Client: What is the target, and where does the binder sit?

Consultant: It is a DUF2577 domain-containing protein from Clostridium. The site is mostly strands and adjoining loops, with hydrophobic side chains among polar and acidic ones.

Client: Here is the target sequence: MFKDRENIAPPNFLIGKVVTLDPIKISINNGAAYFTEGQNLKVCETLKTMTGTIIVNGESQTFSIKRDLNENDEILCFPLNNKYFIAFDKI

And the starting design, a 68-residue minibinder with two helices: SREADLTPDQEGAVLAHPRAPVVEILKRALRDNPGLSPEVRRAIRRYVRRRERERARYAPIIAALFGN

Structure prediction before any mutation:
Amino acid sequence: MFKDRENIAPPNFLIGKVVTLDPIKISINNGAAYFTEGQNLKVCETLKTMTGTIIVNGESQTFSIKRDLNENDEILCFPLNNKYFIAFDKI
Amino acid sequence: SREADLTPDQEGAVLAHPRAPVVEILKRALRDNPGLSPEVRRAIRRYVRRRERERARYAPIIAALFGN
């Protein structure tokens, strides 16, 4: 499935809570740390506008769905590197 | 290409369709990451159950929209 070590560690997931929306800011551990889009948070497409292609009547068409994100939403998060967290999706 | 005008059921199907092996990744985290807190484990299990339920609910529409 993975490399020969079976050792690509799964991400250290955490639960974040949305505290503001413009910019998106998420609190971790009941306010012990904050991560802000444009500074130290990257927000996945799953939380913004999802786009892609589908087949309708044998024809390829595009779609665009705006995702709904609100204050106090719980967000599955994980660290990317020393500097950024990833806001992945709503729980 | 033409932009699709999704019905509510088609929108549900699009949202339920996996874009990556997210459920597999999360199940591996539950199995293999001892650092996950009980709160995080419960949240992941809840998320996985919801995603599996939604995919099952929309399976016929997913098949139609994504080229089966």
């Amino acid at each position: 499935m993975f490399k020969d070590r079976e050792n690509i560690a799964p991400p250290n997931f955490l639960i974040g809570k949305v505290v503001t929306l413009d910019p998106i800011k998420i609190s971790i551990n009941n306010g012990a740390a904050y991560f802000t889009e444009g500074q130290n948070l990257k927000v996945c497409e799953t939380l913004k506008t999802m786009t892609g292609t589908i087949i309708v009547n044998g024809e390829s068409q595009t779609f665009s769905i705006k995702r709904d994100l609100n204050e106090n939403d719980e967000i599955l998060c994980f660290p990317l590197n020393n500097k950024y967290f990833i806001a992945f999706d709503k729980i | 290409s033409r932009e699709a005008d999704l019905t509510p059921d088609q929108e549900g199907a699009v949202l339920a369709h996996p874009r990556a092996p997210v459920v597999e990744i999360l199940k591996r985290a539950l199995r293999d990451n001892p650092g996950l807190s009980p709160e995080v484990r419960r949240a992941i299990r809840r998320y996985v159950r919801r995603r599996e339920r939604e995919r099952a609910r929309y399976a016929p529409i997913i098949a139609a929209l994504f080229g089966n």

Consultant: All the structures and binding effects we discuss are computed, not measured.

Client: In the first trial, what's the binding outcome of alanine in place of the binder's Leu65?

Consultant: A predicted reduction. Leu65, late in helix 2, rests against target Ile54 and forms a backbone hydrogen bond with Ile55. With alanine there is no reliable bound structure, so I can only infer that the larger side chain helps anchor this end. Leucine stays.

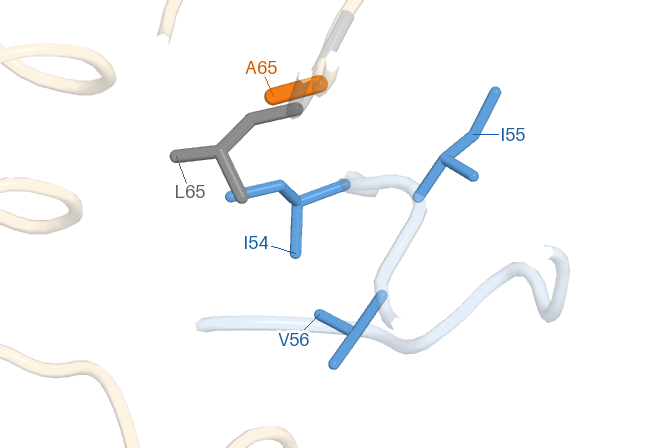
Alanine in place of Leu65, with the old side chain gray, the new one orange, and target Ile54, Ile55 and Val56 blue. The close-ups each come from a single predicted structure, whose polar contacts are dashed; the description keeps to bonds found in a majority of the models.

Client: Does alanine in place of Pro18 make the binder bind better?

Consultant: Yes, predicted binding rises greatly. Pro18, in helix 1, has no consistent target contact, whereas alanine lies against target Met50. Among other shifts, binder Arg19 gains a salt bridge to target Asp89, and binder Leu6 reaches target Phe63. Removing proline may let the helix form and seat better. This becomes the best design so far.

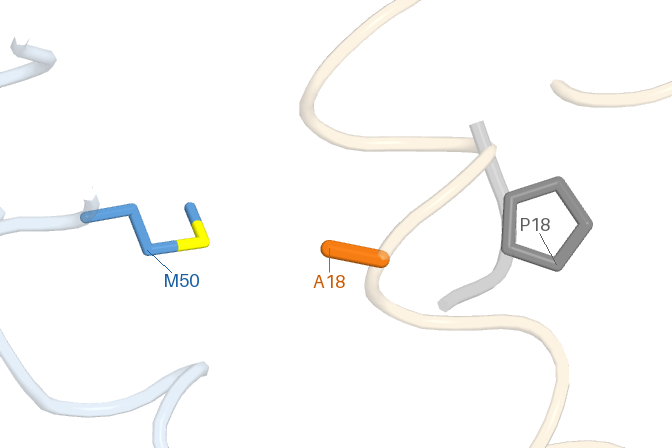
Alanine in place of Pro18, beside target Met50.

Client: Which direction does binding move with glutamate in place of Arg19 and leucine in place of Val40?

Consultant: Sharply downward, in the prediction. Arg19 touches target Thr46 and pairs with Asp89, while Val40, in helix 2, meets target Phe13 and Ile15. The mutant cannot be placed with confidence. Glutamate could repel Asp89, but the two effects can't be separated, and neither mutation is kept.

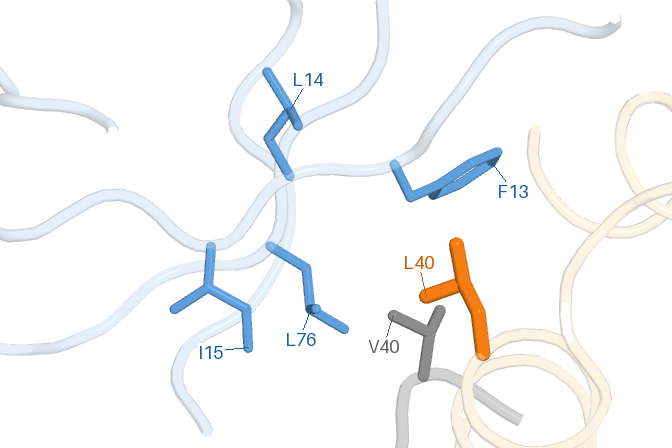
Leucine in place of Val40, near target Phe13, Leu14, Ile15 and Leu76.

Client: What comes of phenylalanine in place of Arg19 with serine in place of Gly35?

Consultant: A large predicted reduction. Phenylalanine touches target Thr46, Met50, Arg67 and Asp89 but cannot form a salt bridge. In the binder's connecting loop, serine loses glycine's backbone hydrogen bond to target Asn12. Either loss could matter, and both mutations are dropped.

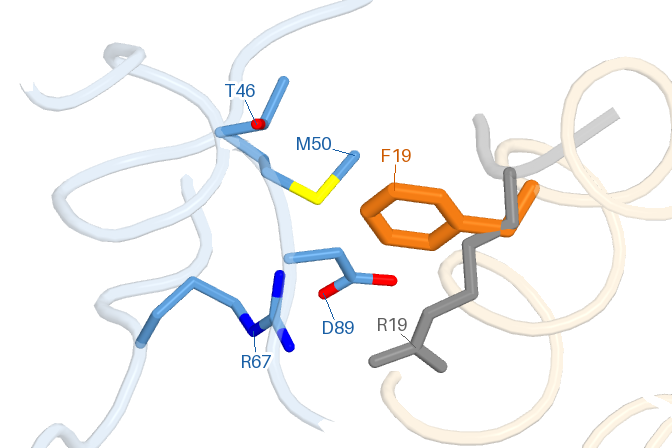
Phenylalanine in place of Arg19, with target Thr46, Met50, Arg67 and Asp89.

Client: Does glycine in place of Glu11 help?

Consultant: No, it is predicted to bind worse. Glu11, in helix 1, leans on target Ile65, which glycine hardly reaches. Lost packing and glycine's tendency to loosen helices are both plausible causes. Glu11 remains.

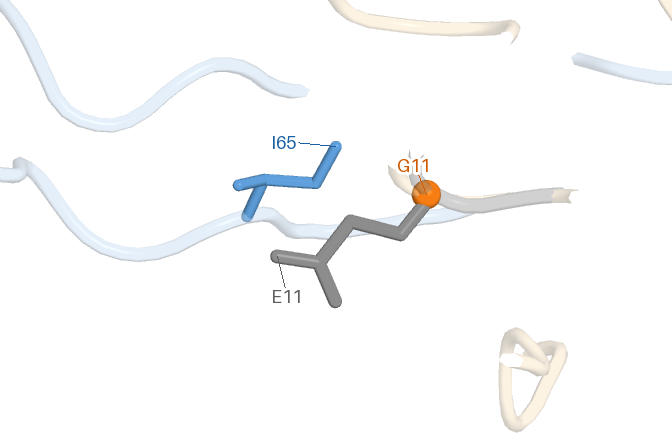
Glycine in place of Glu11, beside target Ile65.

Client: Which way does binding go with isoleucine in place of Val40?

Consultant: Nowhere much; the prediction stays flat. Isoleucine keeps valine's contacts with target Phe13 and Ile15 and adds Leu14. This patch seems to accept an extra carbon without rewarding it, so valine stays.

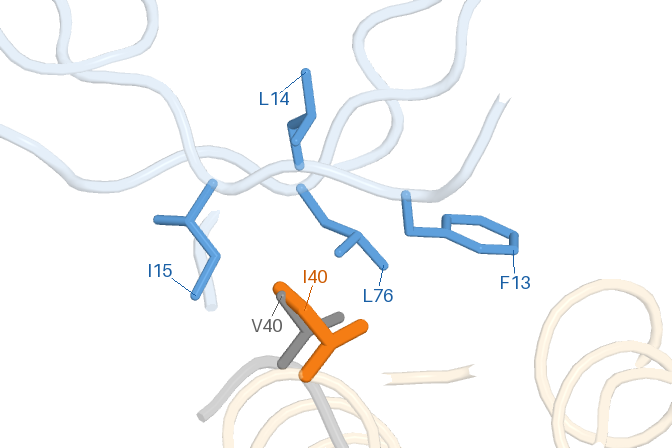
Isoleucine in place of Val40, near target Phe13, Leu14, Ile15 and Leu76.

Client: What's the outcome of phenylalanine in place of Arg19 on its own?

Consultant: A large computed reduction, so this mutation is harmful even without Ser35. The ring again touches more of the target than arginine does, but the Asp89 salt bridge goes, and binder Leu26 and Ile44 lose contact with target Leu76. Extra packing apparently cannot replace the charge pair. Arg19 is retained.

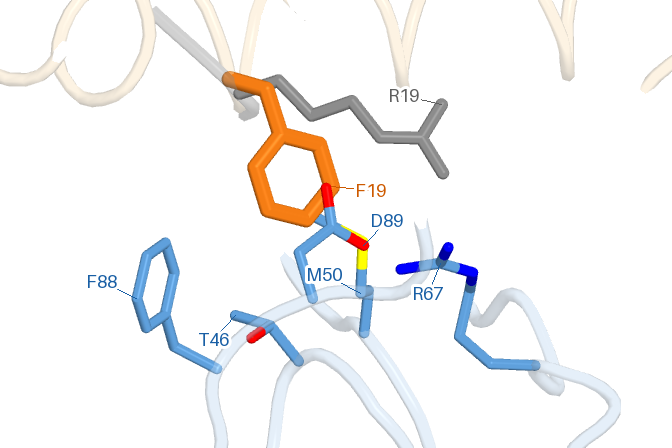
Phenylalanine in place of Arg19, with target Thr46, Met50, Arg67, Phe88 and Asp89.

Client: Is binding better with methionine in place of Arg2 and proline in place of Arg51?

Consultant: No, it is predicted to be far worse. In the binder's opening loop, methionine still bonds through its backbone to target Thr62, and it touches Gln61. Arg51 only grazes target Asp89 and Lys90, and proline makes no lasting contact. I suspect proline disrupts helix 2, though the trial doesn't isolate that. Both are discarded.

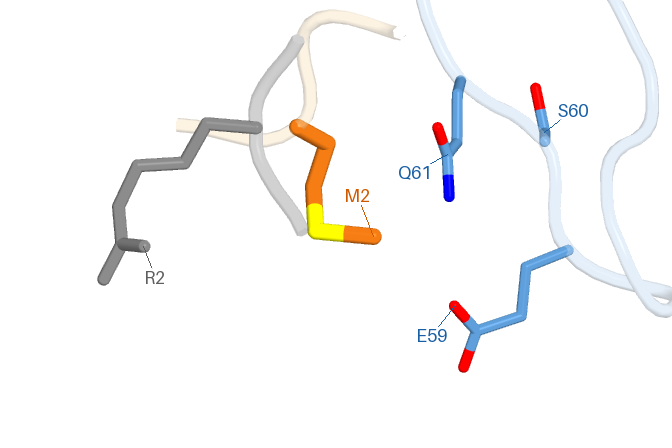
Methionine in place of Arg2, near target Glu59, Ser60 and Gln61.

Client: Which direction does binding move with isoleucine in place of Val22?

Consultant: Upward, by prediction. Valine, in helix 1, sits against target Phe88; isoleucine keeps that contact and also reaches Thr46. Its extra carbon probably fills the space better. The best design so far now carries Ala18 and Ile22.

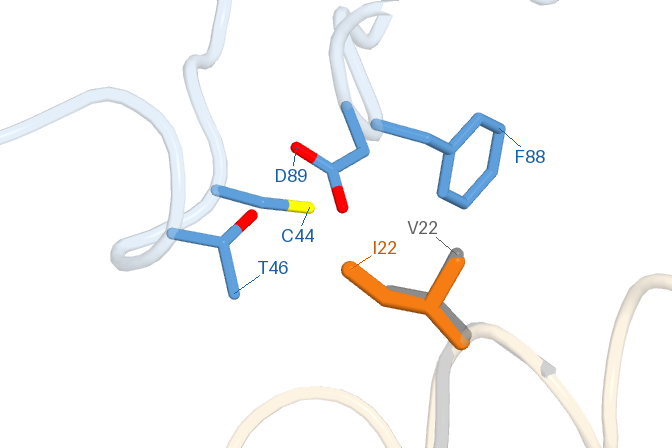
Isoleucine in place of Val22, with target Cys44, Thr46, Phe88 and Asp89.

Client: What results from tyrosine in place of Ala18 and alanine in place of Ile22?

Consultant: A large drop in predicted binding. Tyrosine keeps target Met50 and adds Phe63, while alanine keeps target Phe88 but loses Thr46. The ring may displace the helix, or the smaller residue at 22 may leave a gap. Neither is carried forward.

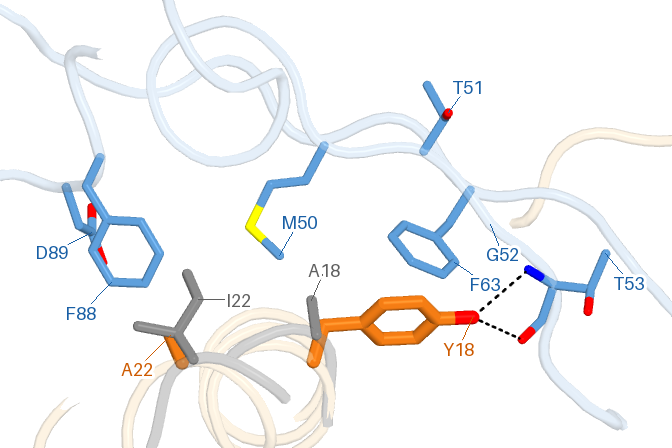
Tyrosine in place of Ala18 and alanine in place of Ile22, with target residues including Met50, Phe63 and Phe88.

Client: Does histidine in place of Arg2 improve binding?

Consultant: No, computed binding stays about the same. Histidine gives up packing against target Gln61 but preserves the backbone pairing with Thr62, which suggests the main chain matters more here than the side chain. Arg2 stays.

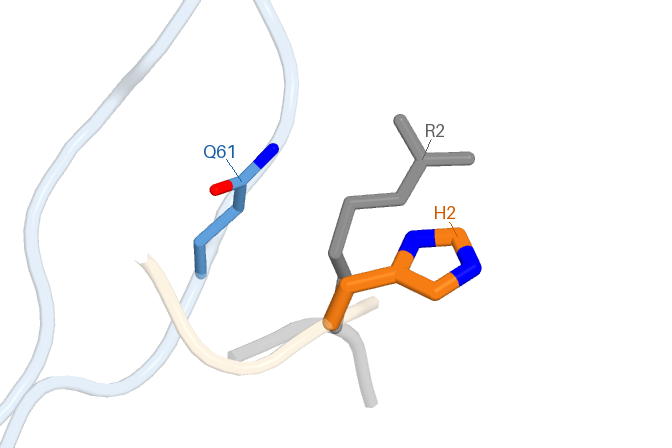
Histidine in place of Arg2, beside target Gln61.

Client: Where does binding go with lysine in place of Glu3?

Consultant: It is predicted to stay roughly level. This loop glutamate only brushes target Gln61, Thr62 and Ser64, and lysine brushes the first two. Binder Arg2 gains a salt bridge to target Glu59 with no evident benefit. The mutation isn't adopted.

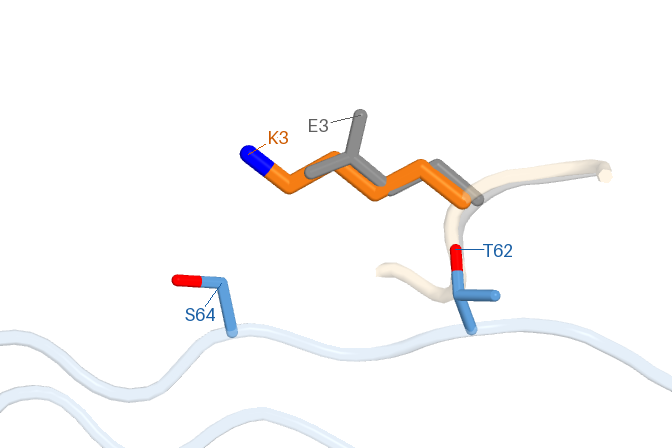
Lysine in place of Glu3, near target Thr62 and Ser64.

Client: What's the binding outcome of phenylalanine in place of Tyr47?

Consultant: A large predicted reduction. Tyr47, in helix 2, lies against target Asp89 and hydrogen-bonds to it. Phenylalanine touches Asp89, Lys90 and Ile91 but lacks the hydroxyl for that bond. As at binder position 19, the inference is that Asp89 needs a polar partner. Tyrosine stays.

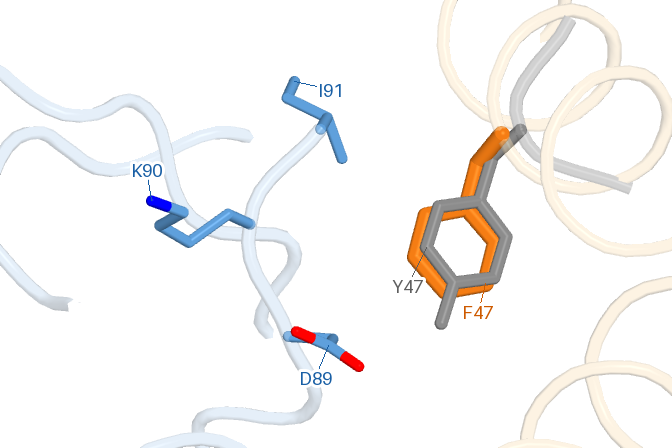
Phenylalanine in place of Tyr47, with target Asp89, Lys90 and Ile91.

Client: Do lysine in place of Glu11 and methionine in place of Phe66 strengthen binding?

Consultant: No, modelled binding is about unchanged. Lysine meets target Ile65 as glutamate does; given the glycine result, having a carbon stem there may matter more than charge. At the end of helix 2, methionine only skims target Ile54, where phenylalanine is in firm contact. Neither is kept.

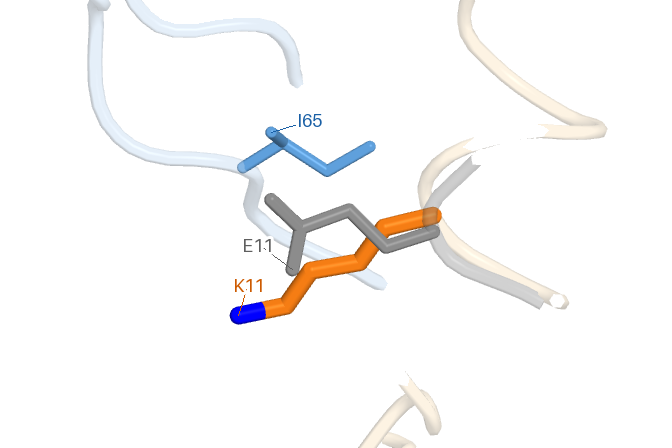
Lysine in place of Glu11, beside target Ile65.

Client: Which direction does binding move with arginine in place of Ala18 and leucine in place of Arg55?

Consultant: Upward, in the prediction. Arginine keeps alanine's contact with target Met50 and adds a salt bridge to Glu45 and a hydrogen bond to the Thr51 backbone. Position 55, in helix 2, has no stable target contact before or after. The contacts point toward Arg18, but neither mutation is tested alone. Both enter the best design so far.

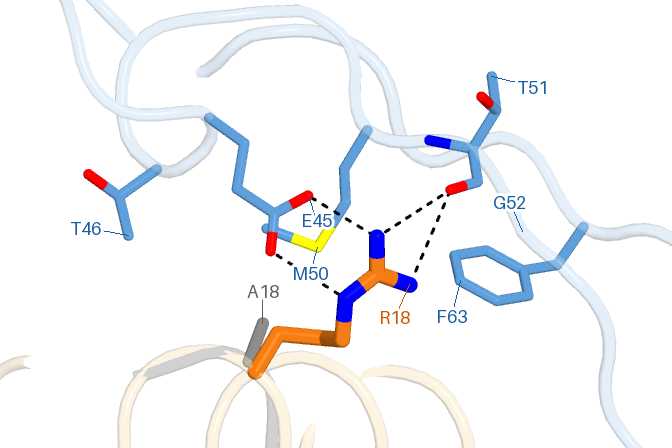
Arginine in place of Ala18, with target residues including Glu45, Met50 and Thr51.

Client: What's the outcome of aspartate in place of Gly35?

Consultant: No meaningful shift is predicted. Both residues hydrogen-bond to target Asn12 through their backbone, so the added side chain seems to contribute little. Glycine stays.

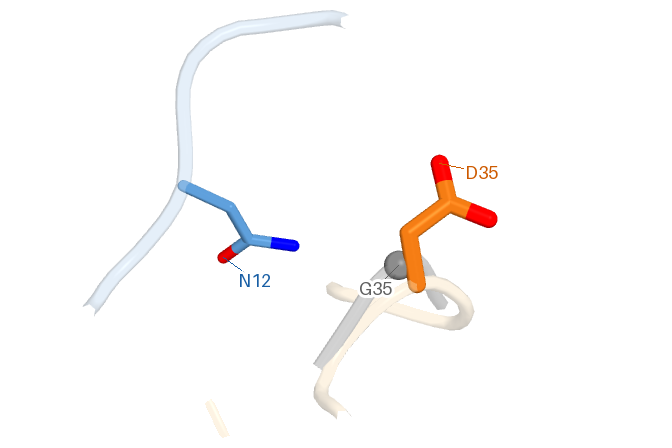
Aspartate in place of Gly35, beside target Asn12.

Client: Which design is best overall?

Consultant: The one with arginine in place of Pro18, isoleucine in place of Val22 and leucine in place of Arg55. It is predicted to bind far better than the start, and its interface is modelled with confidence.

Its sequence is: SREADLTPDQEGAVLAHRRAPIVEILKRALRDNPGLSPEVRRAIRRYVRRRERELARYAPIIAALFGN

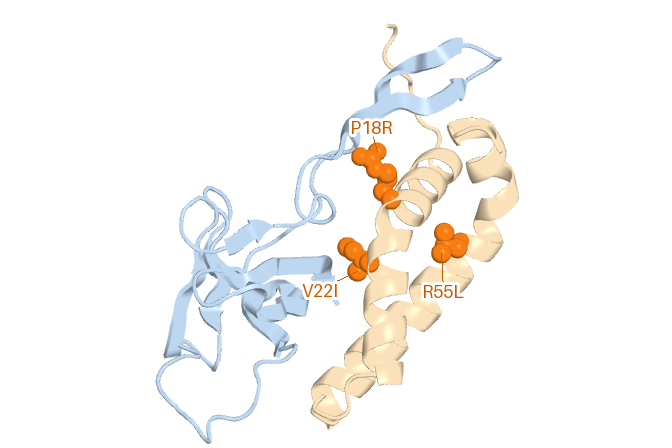
The final complex, with the target pale blue, the binder pale orange and the side chains that differ from the start as orange spheres.

Client: So what does this target want from a binder?

Consultant: The predictions favor polar partners for its acidic residues. Target Asp89 takes a salt bridge from binder Arg19 and a hydrogen bond from Tyr47. At binder position 18, alanine does far better than proline, and arginine can also reach target Glu45, though its gain comes paired with Leu55.

Around these, they favor hydrophobic packing: isoleucine at 22 against target Phe88, valine or isoleucine at 40 against Phe13 and Ile15, and leucine at 65 against Ile54. Position 11 appears to need enough side chain to reach target Ile65. Binder Leu6, Val14, Leu15, Leu26 and Ile44 also cover hydrophobic target residues, though no trial varies them. Positions 2 and 35 bond through their backbone and tolerate some change.

The predictions argue against trading Asp89's partners for phenylalanine, even when that adds contacts, and against trimming positions 11 or 65. Proline or glycine within the helices also looks best avoided.